# Editing a nanobody against a TRASH domain-containing protein

The target is a TRASH domain-containing protein from unclassified Candidatus Omnitrophota.

Target sequence: MSHEGHGKASQEKSAAIDAGNKICPVTGEEIDEVAKATYEYEGKIYNFCCAGCIDEFKKEPQKYIDKVIQELESAKDAT

Starting nanobody, numbered sequentially along its chain: QVQLVESGGGSVQAGGSLRLSCAASGNIRSLNVRGWFRQAPGKEREGVAALNSFIGKTYYADSVKGRFTVSLDNAKNTVYLQMNSLKPEDTALYYCAAGRAFRGGLGGFSSSKVYWGQGTQVTVSA

The predicted pose of the binder on its target:
């Protein structure tokens, strides 16, 4: 039932790339690198503050991916 | 770069209401957390209310719960603090603050840079 990912077929999964997000897209809190949880989706590895956030991500992946993109784009604007 | 401008302060009798505004300008897209802090003469600054627009969650100090409401108008990049049932102990200089991420409750922002407004005075007469 569970899938390793949605969207494009996996490219052998050996090349998944860390999305690099530092803010949990579910809770909006800064991610503690020691306690973080990760989840691979469509060739990228997303970072979360806890495993329960991954369950929420799976319900609406694009919603939370958009939040990760928003975070990363806003980080480029910082001095 | 980023400027926060408070307005809406003033004098009011106990039991009255005021609404504070904090307009943000500049490179504000990453400012997910907006908060209100206050400082009375001779006291330490304390957190009053905050909103994390990234996730749509609000936070309040116990002393203001049920009386104060924080909200955000994204189109105007303005956060509001509606203050009802005001008490003399609410008298303080109120500051708006903004940052990228929150670290639990009203305790503060993450290691990200925090921006502060100039403050607006609220005075509540007995």
């Amino acid at each position: 039932m569970s899938h390793e990912g949605h969207g494009k077929a996996s490219q052998e999964k050996s090349a998944a790339i860390d999305a690099g997000n530092k803010i949990c897209p579910v809770t909006g809190e800064e991610i503690d690198e020691v306690a973080k949880a990760t989840y691979e989706y469509e060739g990228k590895i997303y970072n979360f503050c806890c495993a329960g956030c991954i369950d929420e991500f799976k319900k609406e992946p694009q919603k939370y991916i958009d939040k990760v993109i928003q975070e990363l784009e806003s980080a480029k604007d910082a001095t | 770069q980023v400027q926060l401008v408070e307005s809406g302060g003033g004098s009011v009798q106990a039991g009255g209401s005021l609404r504070l505004s904090c307009a943000a300008s500049g490179n504000i897209r990453s400012l997910n957390v907006r908060g209100w802090f206050r400082q009375a003469p001779g006291k330490e600054r304390e957190g009053v209310a905050a909103l994390n627009s990234f996730i749509g969650k609000t936070y309040y100090a116990d002393s203001v719960k049920g009386r104060f409401t924080v909200s955000l108008d994204n189109a105007k990049n303005t956060v509001y603090l509606q203050m009802n049932s005001l008490k003399p102990e609410d008298t303080a200089l109120y500051y708006c603050a903004a940052g990228r991420a929150f670290r639990g409750g009203l305790g503060g922002f993450s290691s990200s840079k925090v921006y502060w407004g100039q403050g607006t005075q609220v005075t509540v007469s007995a």

All structures and outcomes here come from computed predictions, not from measurements.

## p.Arg103His and p.Ser111Thr

The starting nanobody is the first parent, meaning the best design so far. In its CDR3, Arg103 forms a salt bridge with target Glu30, and Ser111 hydrogen-bonds to the same glutamate. For this pair of edits, predicted binding is steady, and the parent stays. Thr111 keeps a hydroxyl and the hydrogen bond, while His103 only grazes target Glu29, so the salt bridge appears dispensable.

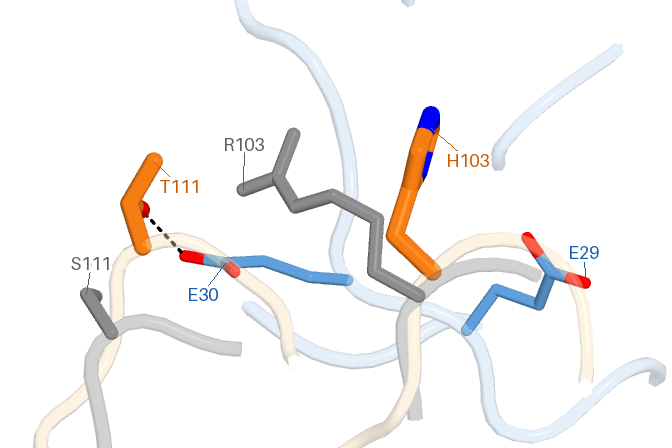
Edits p.Arg103His and p.Ser111Thr near target Glu29 and Glu30, with old side chains gray, new ones orange and target residues blue. In every panel, a dashed line is a polar contact in that particular model; the text goes by what most predictions agree on, which may be fewer bonds.

## p.Phe102Lys and p.Arg103Tyr

Phe102, also in CDR3, brushes target Gly28, Glu29 and Glu30, while Arg103 pairs with Glu30. The model indicates impaired binding, and both edits are dropped. The nanobody cannot be placed reliably, leaving the cause open.

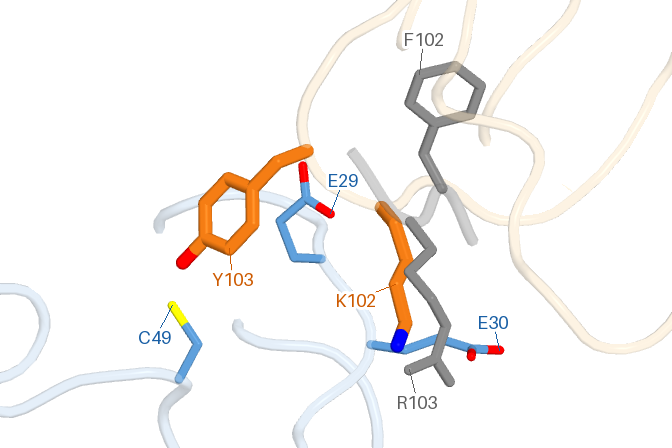
Edits p.Phe102Lys and p.Arg103Tyr with target Glu29, Glu30 and Cys49.

## p.Asn52Thr and p.Gly104Asn

Asn52 in CDR2 hydrogen-bonds to the backbone of target Gly28, and Gly104 in CDR3 skims target Glu29. Predicted binding after these edits is reduced, so the parent stays. No dependable pose emerges. Threonine may be too short for that bond, or CDR3 may need glycine's flexibility.

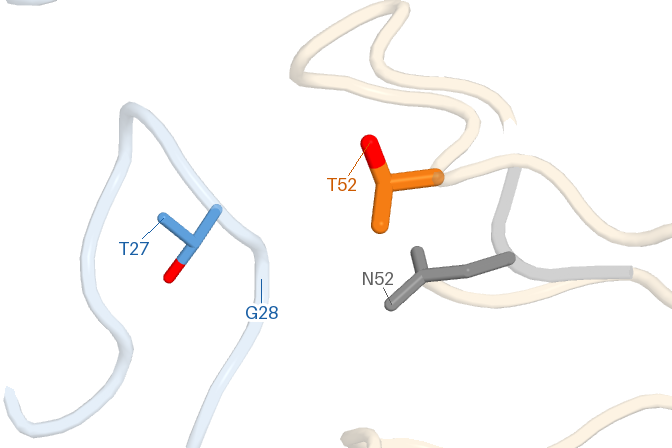
Edit p.Asn52Thr with target Thr27 and Gly28.

## p.Asn27Lys and p.Ile55Leu

Asn27 in CDR1 hydrogen-bonds to the backbone of target Asp77, and Ile55 in CDR2 rests against target Thr27. Per the model, the pair probably impairs recognition, and it is discarded. The binding arrangement is uncertain, and neither edit can be singled out.

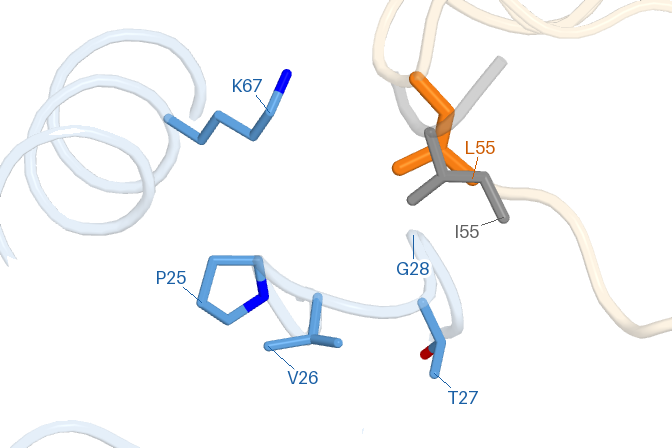
Edit p.Ile55Leu with target Pro25, Val26, Thr27, Gly28 and Lys67.

## p.Ser110Arg

Ser110 in CDR3 lies against target Glu30. The edit is predicted to be neutral for binding, and the parent stays. Arg110 only grazes Glu30, which loses its bonds to binder Arg103 and Ser111. A new salt bridge between binder Arg100 and target Glu71 may compensate.

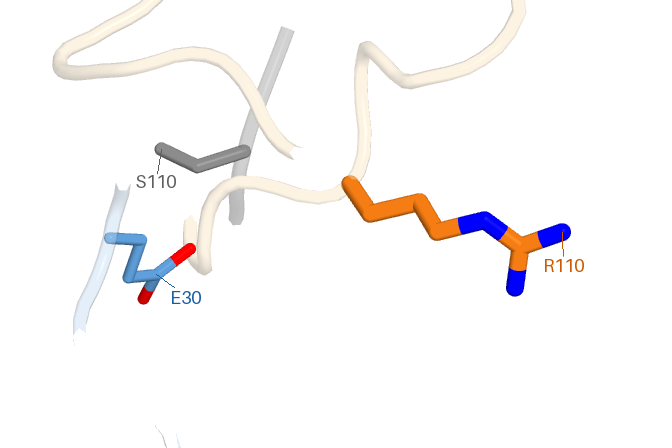
Edit p.Ser110Arg with target Glu30.

## p.Asn52Leu and p.Arg103Tyr

These edits replace the binder's hydrogen-bond partner for the target Gly28 backbone and its salt-bridge partner for target Glu30. Predicted binding is lower, and neither is kept. The pose is unresolved. Leucine's side chain cannot hydrogen-bond, but Tyr103 also appears in an earlier weaker design, so either could be responsible.

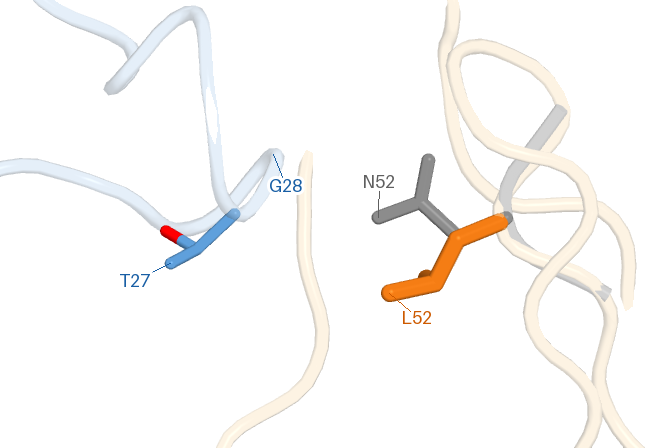
Edit p.Asn52Leu, overlaid on the parent's pose, with target Thr27 and Gly28.

## p.Asn27Ile and p.Phe109Trp

Asn27 bonds to the backbone of target Asp77, whereas Phe109 in CDR3 has no consistent target contact. The model indicates improved binding, and this design becomes the parent. Neither new side chain holds a lasting contact, so the interface does not explain the gain. The Asn27 bond is apparently expendable.

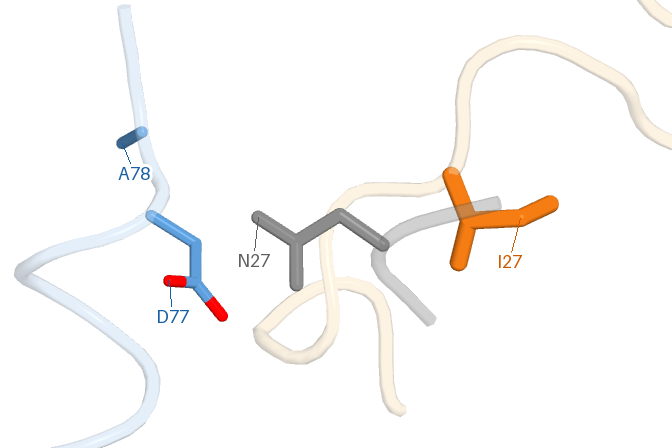
Edit p.Asn27Ile with target Asp77 and Ala78.

## p.Phe54Tyr

Phe54 in CDR2 nestles between target loop residues Ile23, Pro25 and Gly28 and helix residues Lys67, Gln70 and Glu71. Its backbone hydrogen-bonds to Lys67. Predicted binding after the edit is sharply reduced, and the parent stays. The model finds no trustworthy pose. Tyrosine adds only a hydroxyl, suggesting a pocket with little tolerance for extra size or polarity.

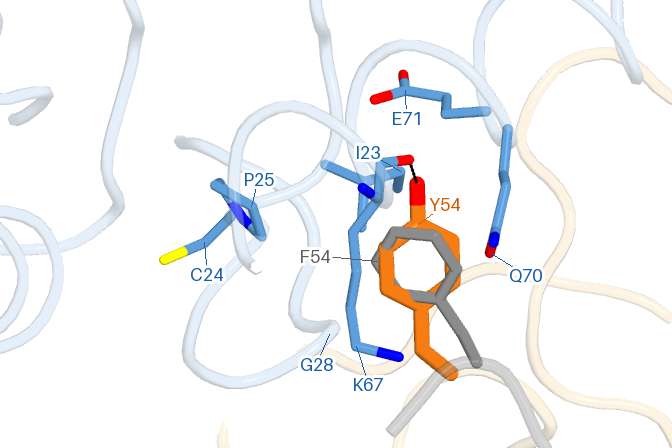
Edit p.Phe54Tyr with target Ile23, Pro25, Gly28, Lys67, Gln70 and Glu71.

## p.Arg103His and p.Ser110Gln

In this parent, Arg103 only brushes target Glu29 and Glu30, while Ser110 lies against Glu30. Per the model, the pair probably impairs recognition severely, and it is dropped. No reliable pose results. Histidine was tolerated earlier, casting suspicion on Gln110, although both the parent and the accompanying edit differ.

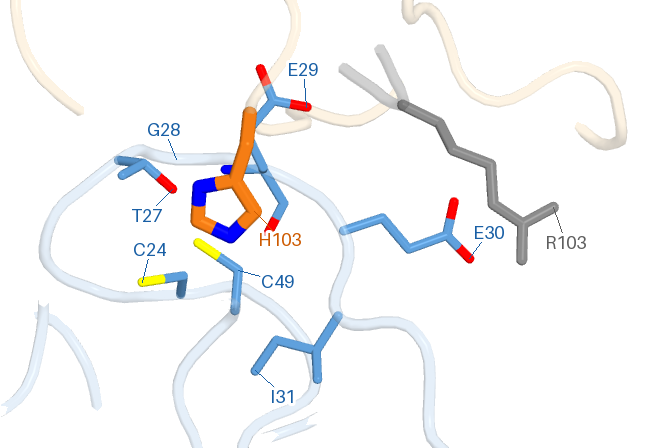
Edit p.Arg103His, overlaid on the parent's pose, with target Thr27, Gly28, Glu29 and Glu30.

## p.Asn32Phe

Asn32 in CDR1 makes only glancing contact with target Ile23. The edit is predicted to be favorable for binding and joins the parent. Phe32 settles against Ile23. Replacing a small polar amide with an aromatic ring probably buries more of this hydrophobic side chain, which binder Phe54 also touches.

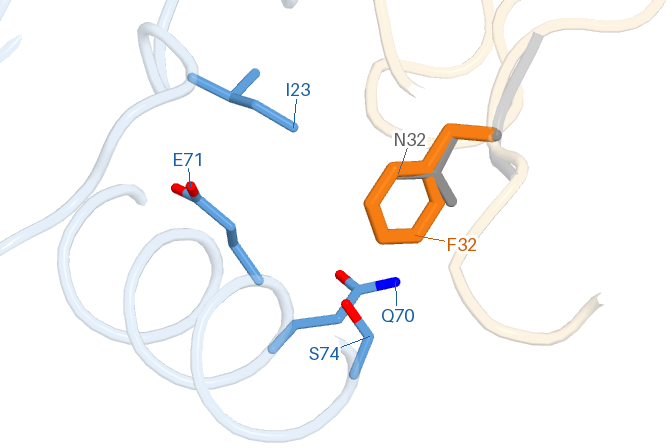
Edit p.Asn32Phe with target Ile23, Gln70, Glu71 and Ser74.

## p.Phe32Tyr and p.Ser112Arg

Phe32 covers target Ile23, and Ser112 in CDR3 skims target Glu30. For this pair, predicted binding is steady, so the parent stays. Tyr32 keeps the Ile23 contact and hydrogen-bonds to target Ser74, while Arg112 brushes target Lys22 and Glu30. Binder Ser110 trades packing for a hydrogen bond with Glu30, and binder Phe54 loses target Gly28. The retained ring probably preserves what matters at position 32.

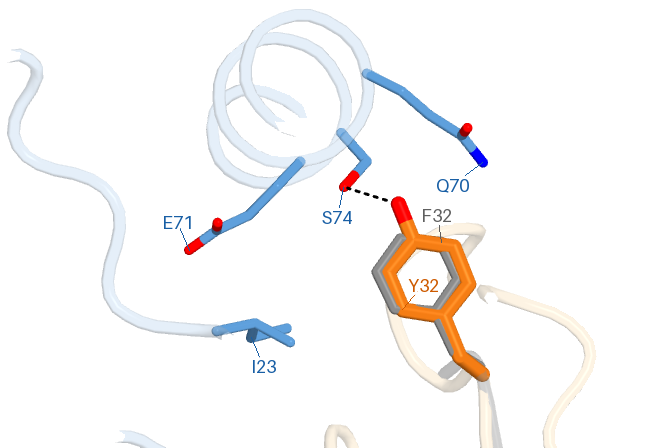
Edit p.Phe32Tyr with target Ile23, Gln70, Glu71 and Ser74.

## p.Phe32Ser and p.Phe54Gln

Both phenylalanines contact target Ile23, with Phe54 also filling the pocket between loop and helix. The model indicates greatly impaired binding, and the edits are discarded. The complex has no dependable pose. Exchanging both rings for polar groups probably strips away much of the hydrophobic contact.

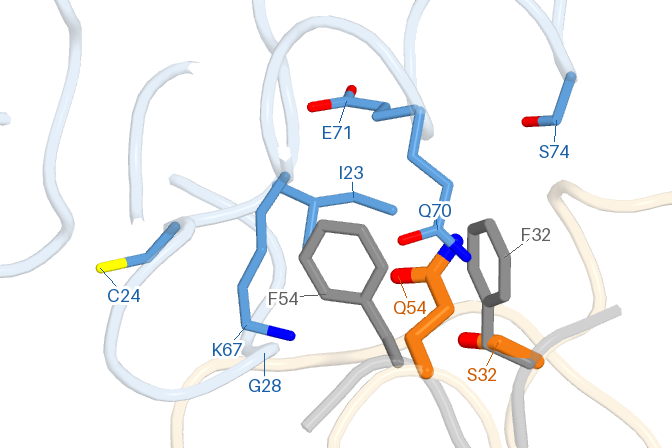
Edits p.Phe32Ser and p.Phe54Gln, overlaid on the parent's pose, with target Ile23, Gly28, Lys67, Gln70, Glu71 and Ser74.

## p.Leu106Val

Leu106 in CDR3 has no persistent target contact. Predicted binding after the edit is essentially unchanged, and the parent stays. Val106 likewise stays clear of the target, which may explain the tolerance, although binder Gly104 loses a backbone hydrogen bond to target Glu29.

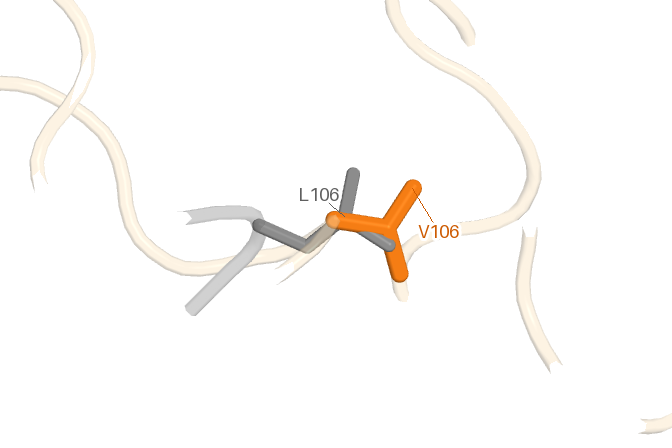
Edit p.Leu106Val, with no target residue near enough to draw.

## p.Ile55Gln and p.Gly105Arg

Ile55 rests on target Thr27 and Gly28, while Gly105 in CDR3 grazes target Glu29. Per the model, the pair probably impairs recognition severely, and neither edit is kept. Gln55 retains only Thr27, and Arg105 finds no stable partner. Poorer hydrophobic packing or lost loop flexibility could be responsible.

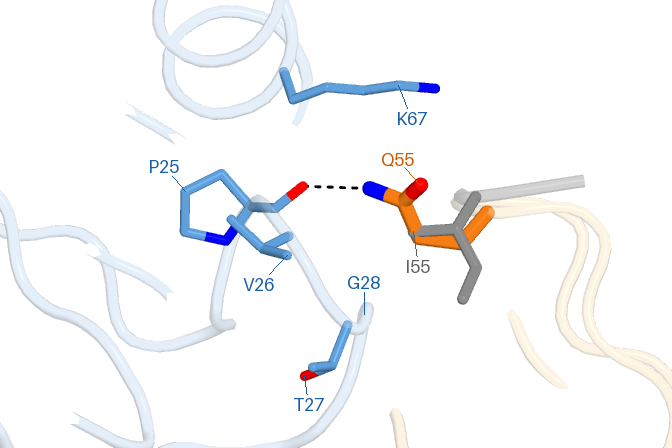
Edit p.Ile55Gln with target Pro25, Val26, Thr27, Gly28 and Lys67.

## p.Phe54Arg

Phe54 occupies the pocket bordered by target Ile23, Pro25 and Lys67. The edit is predicted to be strongly unfavorable for binding and is dropped. The nanobody's placement becomes uncertain. Despite nearby target Glu71, a long charged side chain seems a poor substitute for a compact nonpolar ring.

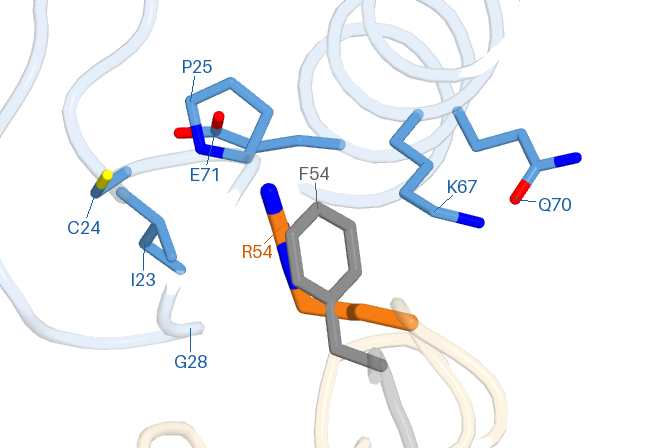
Edit p.Phe54Arg with target Ile23, Pro25, Gly28, Lys67, Gln70 and Glu71.

## p.Ser53Thr and p.Gly108Thr

Neither Ser53 in CDR2 nor Gly108 in CDR3 touches the target consistently. For this pair, predicted binding is higher, and the design becomes the parent. Neither threonine gains a regular contact, and binder Arg103 loses one with target Asp32. Contacts do not explain the gain, though β-branched residues might steady the loops.

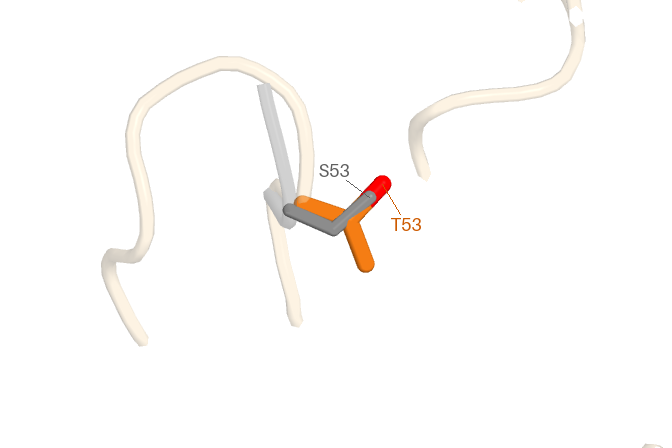
Edit p.Ser53Thr, with no target residue near enough to draw.

## p.Ser110Leu and p.Ser112Arg

Both serines lightly touch target Glu30. The model indicates greatly impaired binding, so the parent stays. Leu110 still grazes Glu30, but Arg112 has no lasting contact. Binder Ser111 loses its backbone and side-chain hydrogen bonds to Glu30, and binder Gly104 loses its bond to target Glu29. The added bulk may displace this stretch of CDR3.

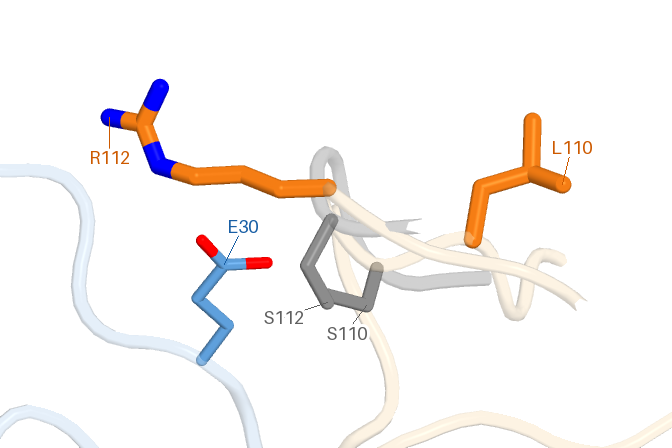
Edits p.Ser110Leu and p.Ser112Arg with target Glu30.

## p.Ile28Gln and p.Arg100Glu

Ile28 in CDR1 skims target Asp77 and Thr79. Arg100 in CDR3 leans on target Ile23 and forms a salt bridge with target Glu71. Predicted binding after these edits is reduced, and both are discarded. Gln28 brushes target Ala78 and Thr79, while Glu100 only grazes Ile23. Reversing the charge near Glu71 is a plausible cause, though it is not tested alone.

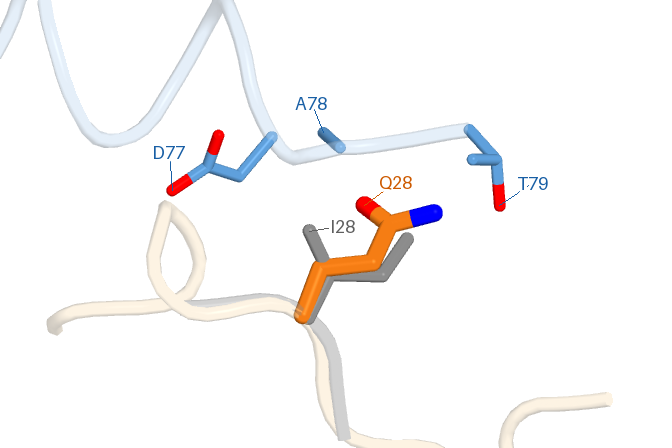
Edit p.Ile28Gln with target Asp77, Ala78 and Thr79.

## p.Phe54Trp

Phe54 spans target Ile23, Pro25, Gly28, Lys67, Gln70 and Glu71. Per the model, the edit probably impairs recognition severely, and the parent stays. Trp54 keeps these contacts except Gln70 and adds a hydrogen bond to the Pro25 backbone. Binder Asn52 gains a bond to the target Thr27 backbone, while binder Gly104 loses its bond to target Glu29. Together with the tyrosine and arginine results, this suggests a pocket closely fitted to phenylalanine, where extra hydrogen bonds cannot offset a poorer fit.

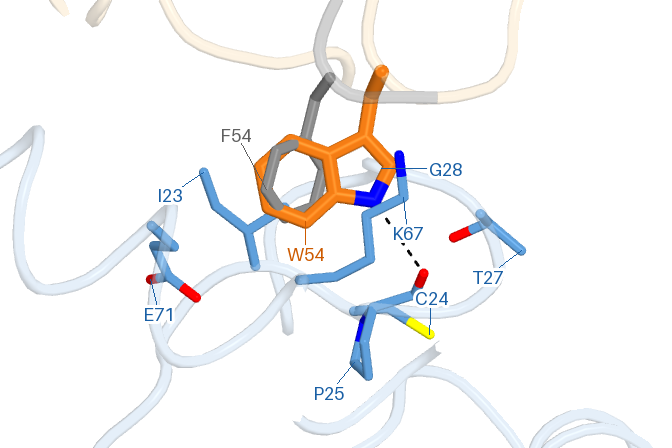
Edit p.Phe54Trp with target Ile23, Pro25, Thr27, Gly28, Lys67 and Glu71.

## What the target wants from a binder

The best design carries p.Asn27Ile, p.Asn32Phe, p.Ser53Thr, p.Gly108Thr and p.Phe109Trp. Its predicted binding is far better than the starting nanobody's, and its interface is modelled with moderate confidence.

Final sequence: QVQLVESGGGSVQAGGSLRLSCAASGIIRSLFVRGWFRQAPGKEREGVAALNTFIGKTYYADSVKGRFTVSLDNAKNTVYLQMNSLKPEDTALYYCAAGRAFRGGLGTWSSSKVYWGQGTQVTVSA

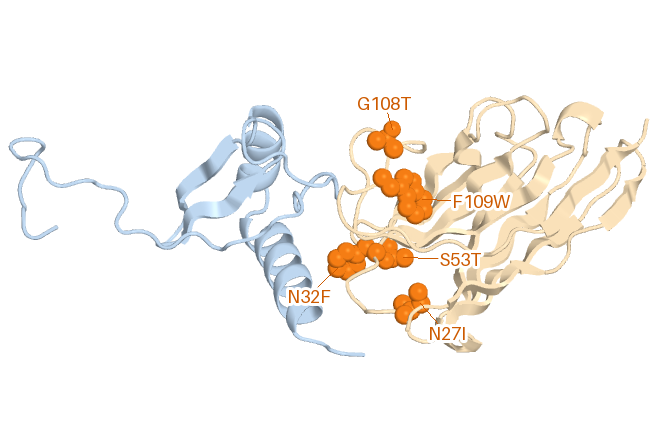
The final complex, with the target pale blue, the binder pale orange and side chains that differ from the start as orange spheres.

The predictions favor hydrophobic coverage around target Ile23: phenylalanine at binder position 54, an aromatic ring at 32, and support from Ala101 and from Ile55 against target Thr27. Around this center, binder Arg100 and Arg29 pair with target Glu71 and Asp77, and binder Ser30 meets target Ser74. Target Glu29 and Glu30 take hydrogen bonds from the backbones of binder Phe102, Gly104 and Ser111 and from a small hydroxyl side chain at 111, with no apparent need for a salt bridge from position 103.

The predictions argue most clearly against replacing Phe54, even with another aromatic residue. Paired edits also suggest caution with an acid at binder position 100, leucine or glutamine at 110, and replacements for Asn52, Ile55, Gly104 or Gly105.